Designing a minibinder against uridine kinase

The target is uridine kinase from Alphaproteobacteria.

Target sequence: MSLATHQANVTAVVELIKRRAQAGERMIVAIAGPPASGKTTLAEAVVERLNTVGSSGEPRRAAVLPMDGFHLDNETLQARGLLARKGAVETFDANGFCAAIRTIVEEGGAQHMPGFDRDEDRVIPNQIHIAEEAQVIVTEGNYLLLDQSPWRELRPMFTASVFVKAPIEVLRVRLLERWLDQNLSQQEAQKRVANNDLPNALHVLSRSVDADLFVEHEVHDDLVEVG

Starting binder sequence: SSTTINLRGKEIEVPDAHIKTIFWIFEMVLEDIEDDDEALEEILEFLLNSLPVLLGDDEENVEEYIEEFKDYIKENFEDLKRRWRRWRR

The two are predicted to dock like this:
Amino acid sequence: MSLATHQANVTAVVELIKRRAQAGERMIVAIAGPPASGKTTLAEAVVERLNTVGSSGEPRRAAVLPMDGFHLDNETLQARGLLARKGAVETFDANGFCAAIRTIVEEGGAQHMPGFDRDEDRVIPNQIHIAEEAQVIVTEGNYLLLDQSPWRELRPMFTASVFVKAPIEVLRVRLLERWLDQNLSQQEAQKRVANNDLPNALHVLSRSVDADLFVEHEVHDDLVEVG
Amino acid sequence: SSTTINLRGKEIEVPDAHIKTIFWIFEMVLEDIEDDDEALEEILEFLLNSLPVLLGDDEENVEEYIEEFKDYIKENFEDLKRRWRRWRR
Repeated sequence: MSLATHQANVTAVVELIKRRAQAGERMIVAIAGPPASGKTTLAEAVVERLNTVGSSGEPRRAAVLPMDGFHLDNETLQARGLLARKGAVETFDANGFCAAIRTIVEEGGAQHMPGFDRDEDRVIPNQIHIAEEAQVIVTEGNYLLLDQSPWRELRPMFTASVFVKAPIEVLRVRLLERWLDQNLSQQEAQKRVANNDLPNALHVLSRSVDADLFVEHEVHDDLVEVG
Repeated sequence: SSTTINLRGKEIEVPDAHIKTIFWIFEMVLEDIEDDDEALEEILEFLLNSLPVLLGDDEENVEEYIEEFKDYIKENFEDLKRRWRRWRR
């Protein structure tokens, strides 16, 4: 994966957004894909691009809404025997996420939404701020295009959808690197990837409906390490 | 391509990506120290976590398929291991 591919992905998504824009109406743009495909990187870069372009007398305001703030809390997961499956579809508050998207579209105005703290492995209330003037909300998450309830209910609310494609081989390597970077042993990392992360990735890859736009997987770590 | 299996009269398609993951589990467990029991345990865990997806749109209770699925994997373990050995060449 190269910087040129990343820039092409960002450009393609921005062009899609411009084609679908409707004056005075808030847009929800979904960026879906398997874990470690680079959805977050793409979403952040798209929003940064849109906010830069909007600096001329008619500013466009965009914000990112990650799905990961809608994880069920660890106490709930423990009580359900699901803590080892964290990241799987059943470990998210899907109804809460659907309600949040509906609120953003129907009520307008400013919103505060939960975010997720990776270092403390927990949900942070009101961490994500969506400004009143935000007209493009880029939401990213694994299961946004999943053809199963309640996730299926999201699709009518999306103005545009993007799916980040990735070969399962690429995902495996990136997921292993992620765990090794957190100081797990090789054996522990391999077991978590095989028993949790890859089933989650395969669920997304096999049960997501077609998106409006498909892009190649993103740069995994830093966007740029050039010069 | 895919591998098709029959569970309780239902044809289940197992995509190539799932098969590749089984092969990586064989690599993980068997390359240095052959421990067939550990490999089977890890494959069962992976496939049981994938079973709802593999069953598809059916509203059937996943629990109804668990034991027959385990039996199928145990009965076909040696065939899967032979396929892995050919694949890694």

Every structure and outcome described here is a computational prediction, not a measurement.

1. What happens when the starting binder takes H18I, M28T, E45V and S50H together? In its first helix, H18 rests against target L202 and M28 against target Q190. In its second, E45 hydrogen-bonds to target N195 and S50 grazes target P199. The variant scores far below the start, which remains the parent, the design on which the next step builds. It cannot be placed reliably on the target. Disturbing both helices may remove too much support, but no single mutation can be blamed.

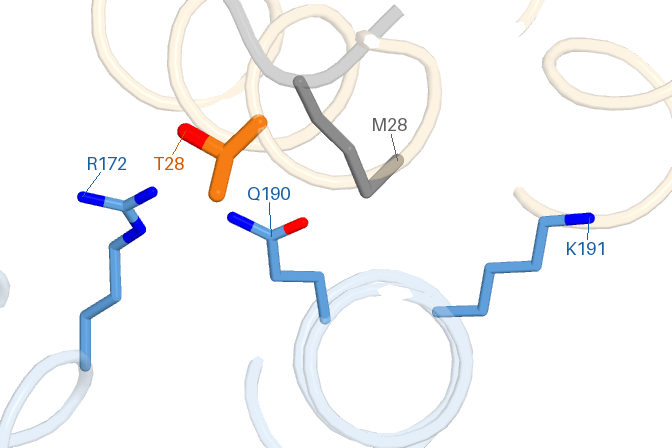
M28T is overlaid on the parent's pose near target R172, Q190 and K191, with the old side chain gray, the new one orange and target residues blue. Throughout, dashed lines are the polar contacts of just the one model drawn; a bond that most other predictions lack is treated as absent in the text.

2. Does N61D matter, given that N61 sits in the binder's third helix and makes no lasting contact with the target? The variant is predicted to bind better and becomes the parent. D61 does not engage the target either, but binder D57 gains a salt bridge to target R152. The added negative charge may act indirectly, perhaps by shifting the nearby chain.

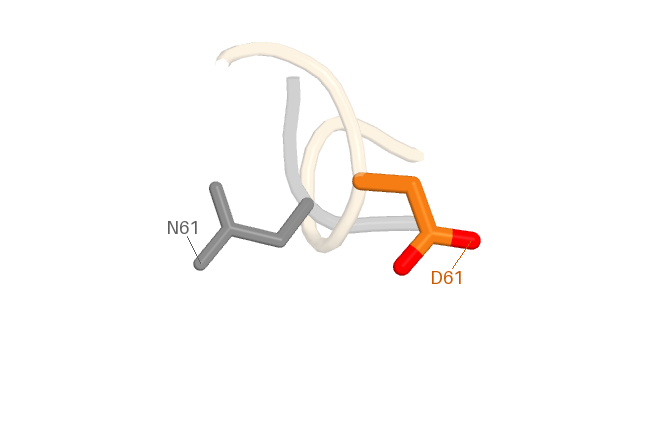
N61D is shown with the old binder overlaid on the new pose and no target residue close enough to draw.

3. How does the binder fare with A17G, V53S, L54A and L55P? A17 lies against target I168 and V53 against target H203, while L54 has no regular partner and L55 only brushes target R207. Predicted affinity is much lower, and the mutations are dropped. No dependable bound arrangement emerges. Glycine and proline both tend to destabilize helices, so damage to the fold may compound the loss of hydrophobic surface.

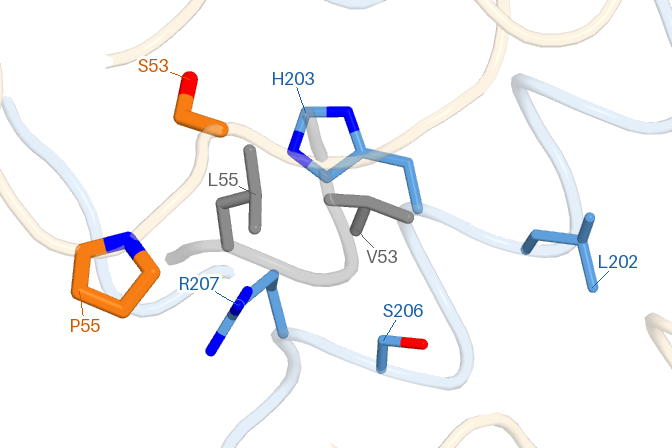
V53S and L55P are overlaid on the parent's pose beside target L202, H203, S206 and R207.

4. What does L55D do alone, at the end of the binder's second helix, where the leucine just reaches target R207? It is expected to hurt greatly, so the parent stays. Although aspartate could in principle pair with arginine, the model finds no convincing complex. The leucine may matter mainly for the binder's own hydrophobic packing, a job that a charged side chain does poorly.

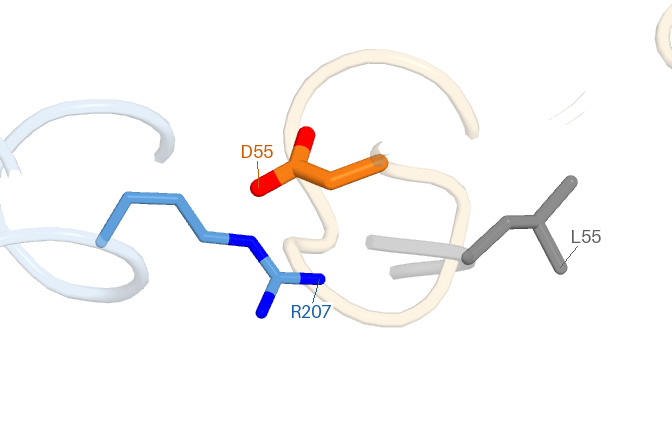
L55D is overlaid on the parent's pose next to target R207.

5. What follows from combining M28F, L54E, L55E and G56N? Binder M28 leans on target Q190, L54 has no steady contact, and L55 and the loop residue G56 skim target R207. This variant is far inferior by the score and is set aside. Its position on the target is uncertain. A negative charge again replaces L55, which suggests the same problem as in step 4, though the other mutations may contribute.

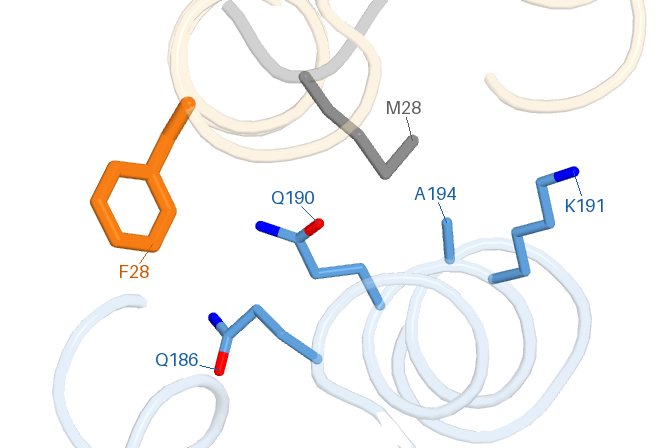
M28F is overlaid on the parent's pose among target Q186, Q190, K191 and A194.

6. What is the effect of E68A, which shortens a third-helix glutamate that has no stable contact with the target? The variant is predicted to bind much worse, and the parent keeps E68. No trustworthy placement is found, and the interface contacts do not explain why.

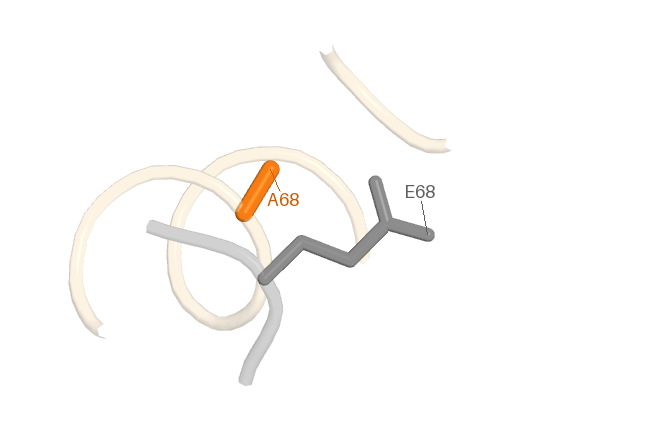
E68A is overlaid on the parent's pose, with no target residue near enough to show.

7. How does D32E compare with the parent, whose first-helix aspartate makes only glancing contact with target Q187? It scores far below the parent and is not kept. The binder no longer has a well-defined place on the target. The mutation preserves the charge and adds just one methylene group, and so faint a contact offers no clear reason for so large an effect.

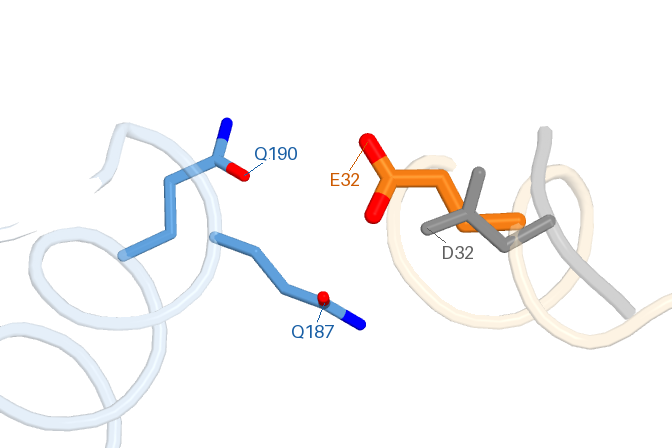
D32E is overlaid on the parent's pose near target Q187 and Q190.

8. Where do E42H, N49S, L55S and G56Y lead? Binder N49 touches target R85 and P199 and hydrogen-bonds to the backbone of target N195. E42 lightly meets target K191, as L55 and G56 do target R207. Together the mutations are expected to hurt badly, and the parent is unchanged. The modelled complex is too uncertain to show new contacts. Serine may be too short to take over from N49, and the loss of L55 is again a suspect.

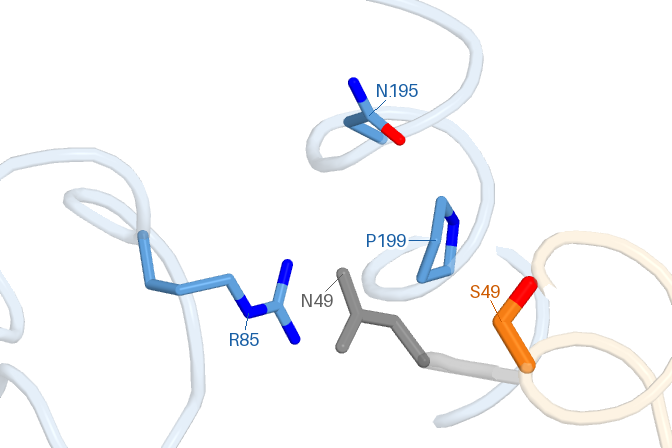
N49S is overlaid on the parent's pose with target R85, N195 and P199.

9. What about M28Y, S50F, V53S and L55E? In the parent, M28, S50 and V53 sit against target Q190, P199 and H203 respectively, and L55 grazes target R207. Predicted affinity is far lower, so none is carried forward. No reliable binding mode appears. Putting polar residues at binder positions 53 and 55 is a plausible cause, and it could mask whatever the two aromatic rings would do alone.

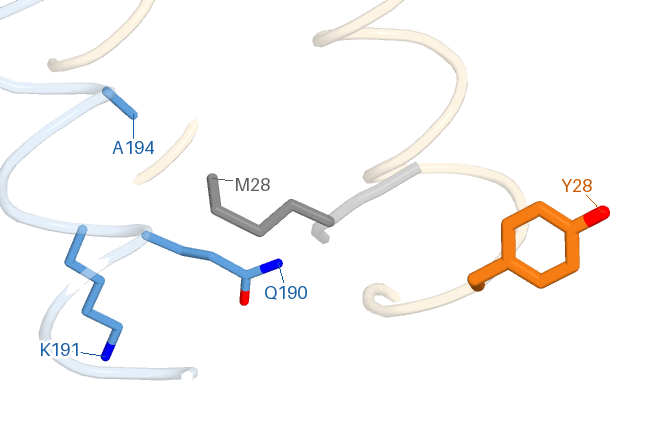
M28Y is overlaid on the parent's pose beside target Q190, K191 and A194.

10. How does the binder's second helix respond to E45N, S50D, L54F and L55G? S50 contacts target P199, E45 and L55 brush target N195 and R207 respectively, and L54 has no consistent partner. By the score the variant is greatly inferior, and the parent stands. The model cannot settle on a complex. Aspartate may be poorly suited to the nonpolar ring of target P199, while glycine removes the L55 side chain entirely, but these effects cannot be separated.

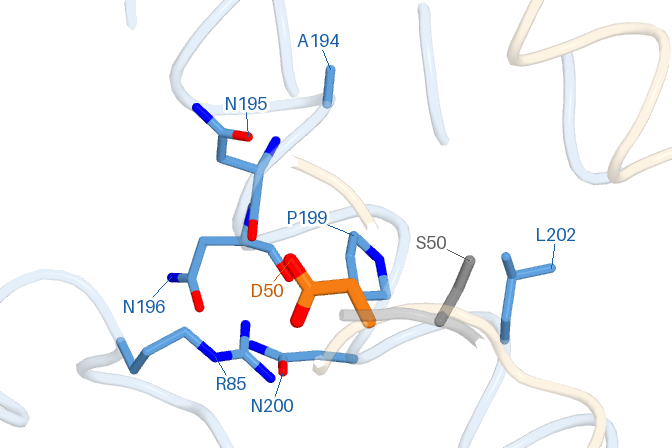
S50D is overlaid on the parent's pose amid target residues including A194, N195, P199 and L202.

11. What comes of D32E, F46Y, S50Y and I66V? Binder F46 lies across target K191, A194 and N195, and S50 meets target P199. D32 just reaches target Q187, and I66 in the third helix has no steady target contact. The variant scores above the parent and replaces it, carrying all four mutations forward. Y46 keeps the phenylalanine's contacts, while Y50 covers target L198, P199 and L202 and hydrogen-bonds to the backbone of target A194. Neither E32 nor V66 engages the target. Nearby, binder N49 trades its earlier contacts for a different hydrogen bond to target N195, V53 gains contact with target L202, and L54 forms a backbone hydrogen bond with target R207. Y50 is the likeliest contributor, since tyrosine offers both a ring for the hydrophobic patch and a hydroxyl for bonding, but no variant tests it alone. D32E, very costly by itself in step 7, is tolerated in this company.

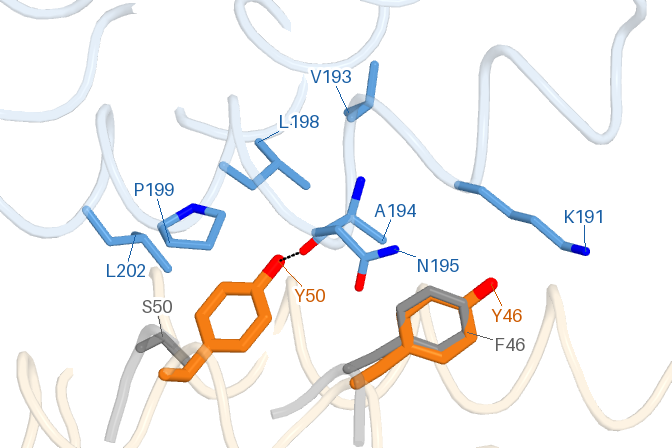
F46Y and S50Y are shown with target K191, V193, A194, N195, L198, P199 and L202.

12. How do K20E, Y46F, Y50W and E59R affect this parent? Binder K20 touches target I168 and forms a salt bridge with target E169, the two tyrosines hold the contacts just described, and E59 in the third helix has no regular partner. The variant is predicted to bind far worse and is discarded. Its placement is unreliable. K20E would put like charges together, and the bulkier tryptophan lacks tyrosine's hydroxyl, so either could be responsible.

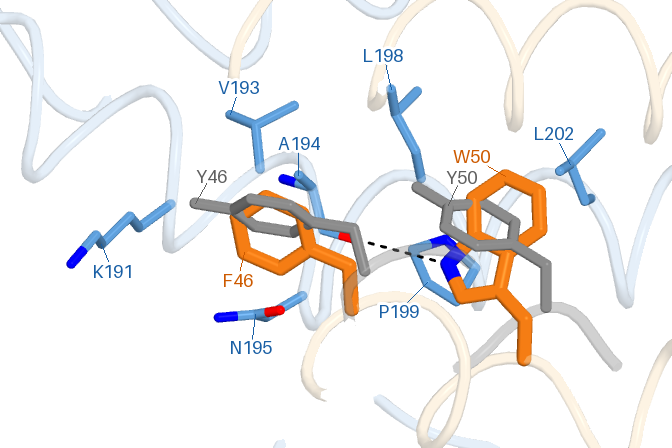
Y50W and Y46F are shown with target K191, V193, A194, N195, L198, P199 and L202.

13. What does K20Y do alone, replacing the lysine that lies against target I168 and pairs with target E169? Predicted affinity is much lower, and the parent retains K20. Y20 touches both of those target residues and hydrogen-bonds to target R172, but the salt bridge is gone. The new contacts apparently cannot make up for a positive charge facing E169, a reading that also fits K20E.

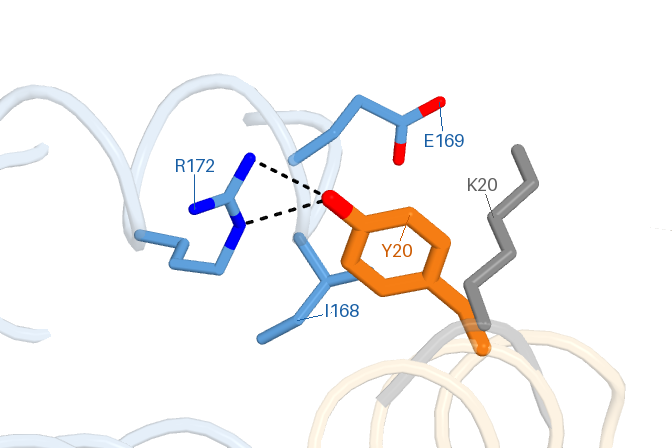
K20Y is shown beside target I168, E169 and R172.

14. What results from M28Y, Y46G, L54M and E59V? Binder M28 contacts target Q190, Y46 spans target K191, A194 and N195, L54 has a backbone hydrogen bond with target R207, and E59 has no lasting contact. The combination scores far below the parent, which stays. The binder shifts, and Y28 now rests on target K191 and A194 and hydrogen-bonds to target N195. G46 and M54 merely graze target N195 and R207 respectively, and V59 remains unengaged. Binder I25 and N49 pick up target A194 and R85, but A17 and K20 lose target I168, and W24 loses target Q190. Y28 may be filling the space vacated by Y46, drawing the first helix away from its usual partners.

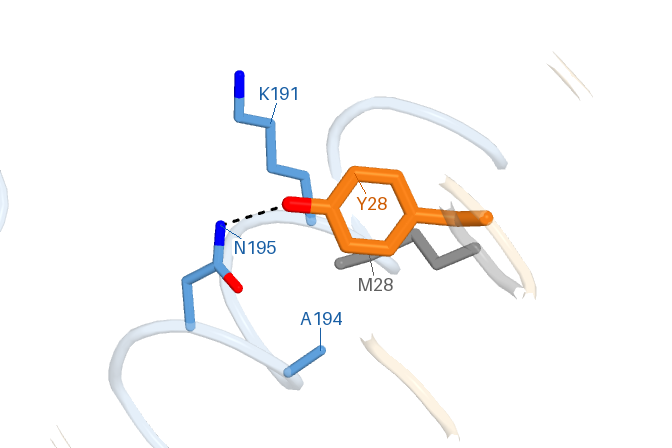
M28Y is shown near target K191, A194 and N195, with the old binder overlaid on the new pose.

15. How does E68A fare on the present parent, where the third-helix glutamate still has no steady target contact? This time it is expected to help, and it is kept. A68 makes no steady contact either, so the interface does not explain the gain. The contrast with step 6 shows that a mutation's predicted effect can depend on the rest of the sequence.

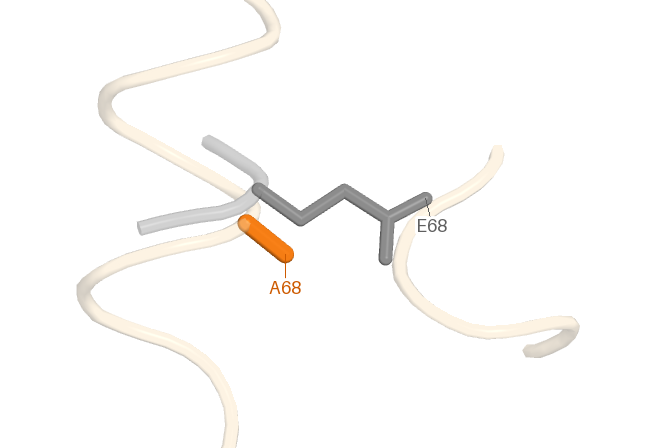
E68A is shown with no target residue close enough to draw.

The best design is the one from step 15, which carries D32E, F46Y, S50Y, N61D, I66V and E68A. It is predicted to bind far better than the start, and its interface is modelled with confidence.

Final binder sequence: SSTTINLRGKEIEVPDAHIKTIFWIFEMVLEEIEDDDEALEEILEYLLNYLPVLLGDDEEDVEEYVEAFKDYIKENFEDLKRRWRRWRR

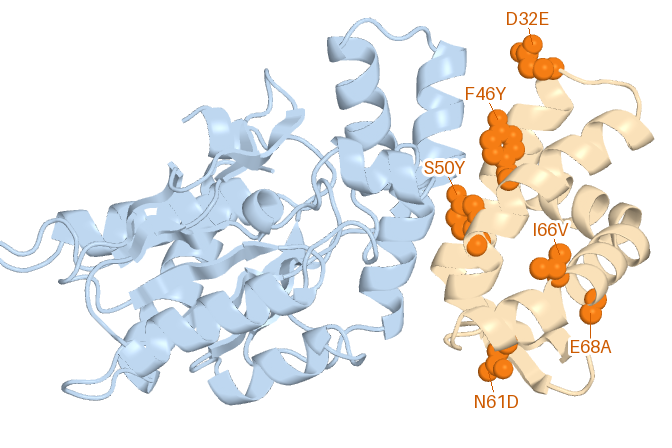
The final complex is shown with the target pale blue, the binder pale orange and the side chains that differ from the start as orange spheres.

Against this target, the predictions favor two binder helices that cover a largely hydrophobic helical surface, with polar contacts at its edges. On the first helix, small A17 meets target I168, T21 meets target L198 and L202, and H18 touches target L202 and hydrogen-bonds to target S206. The large ring of W24 spans target R172, Q190, V193, A194 and L198, with M28 also against Q190. None of these is tested alone. The evidence is more direct at binder position 20, where a positive side chain facing target E169 is preferred.

On the second helix, the predictions favor an aromatic ring at position 46 over target K191, A194 and N195, and a tyrosine at 50 over target L198, P199 and L202. Binder N49 supplies a polar partner for target N195, hydrophobic V53 sits against target L202 and H203, and V53 and L54 make backbone hydrogen bonds with target R207.

The predictions argue against removing the charge at binder position 20 or replacing L55 with an acidic residue. Less directly, they disfavor other polar or helix-breaking residues at positions 53 to 55, and glycine at 46. Binder positions away from the interface, such as 61 and 68, also affect predicted binding and are best judged afresh in each parent.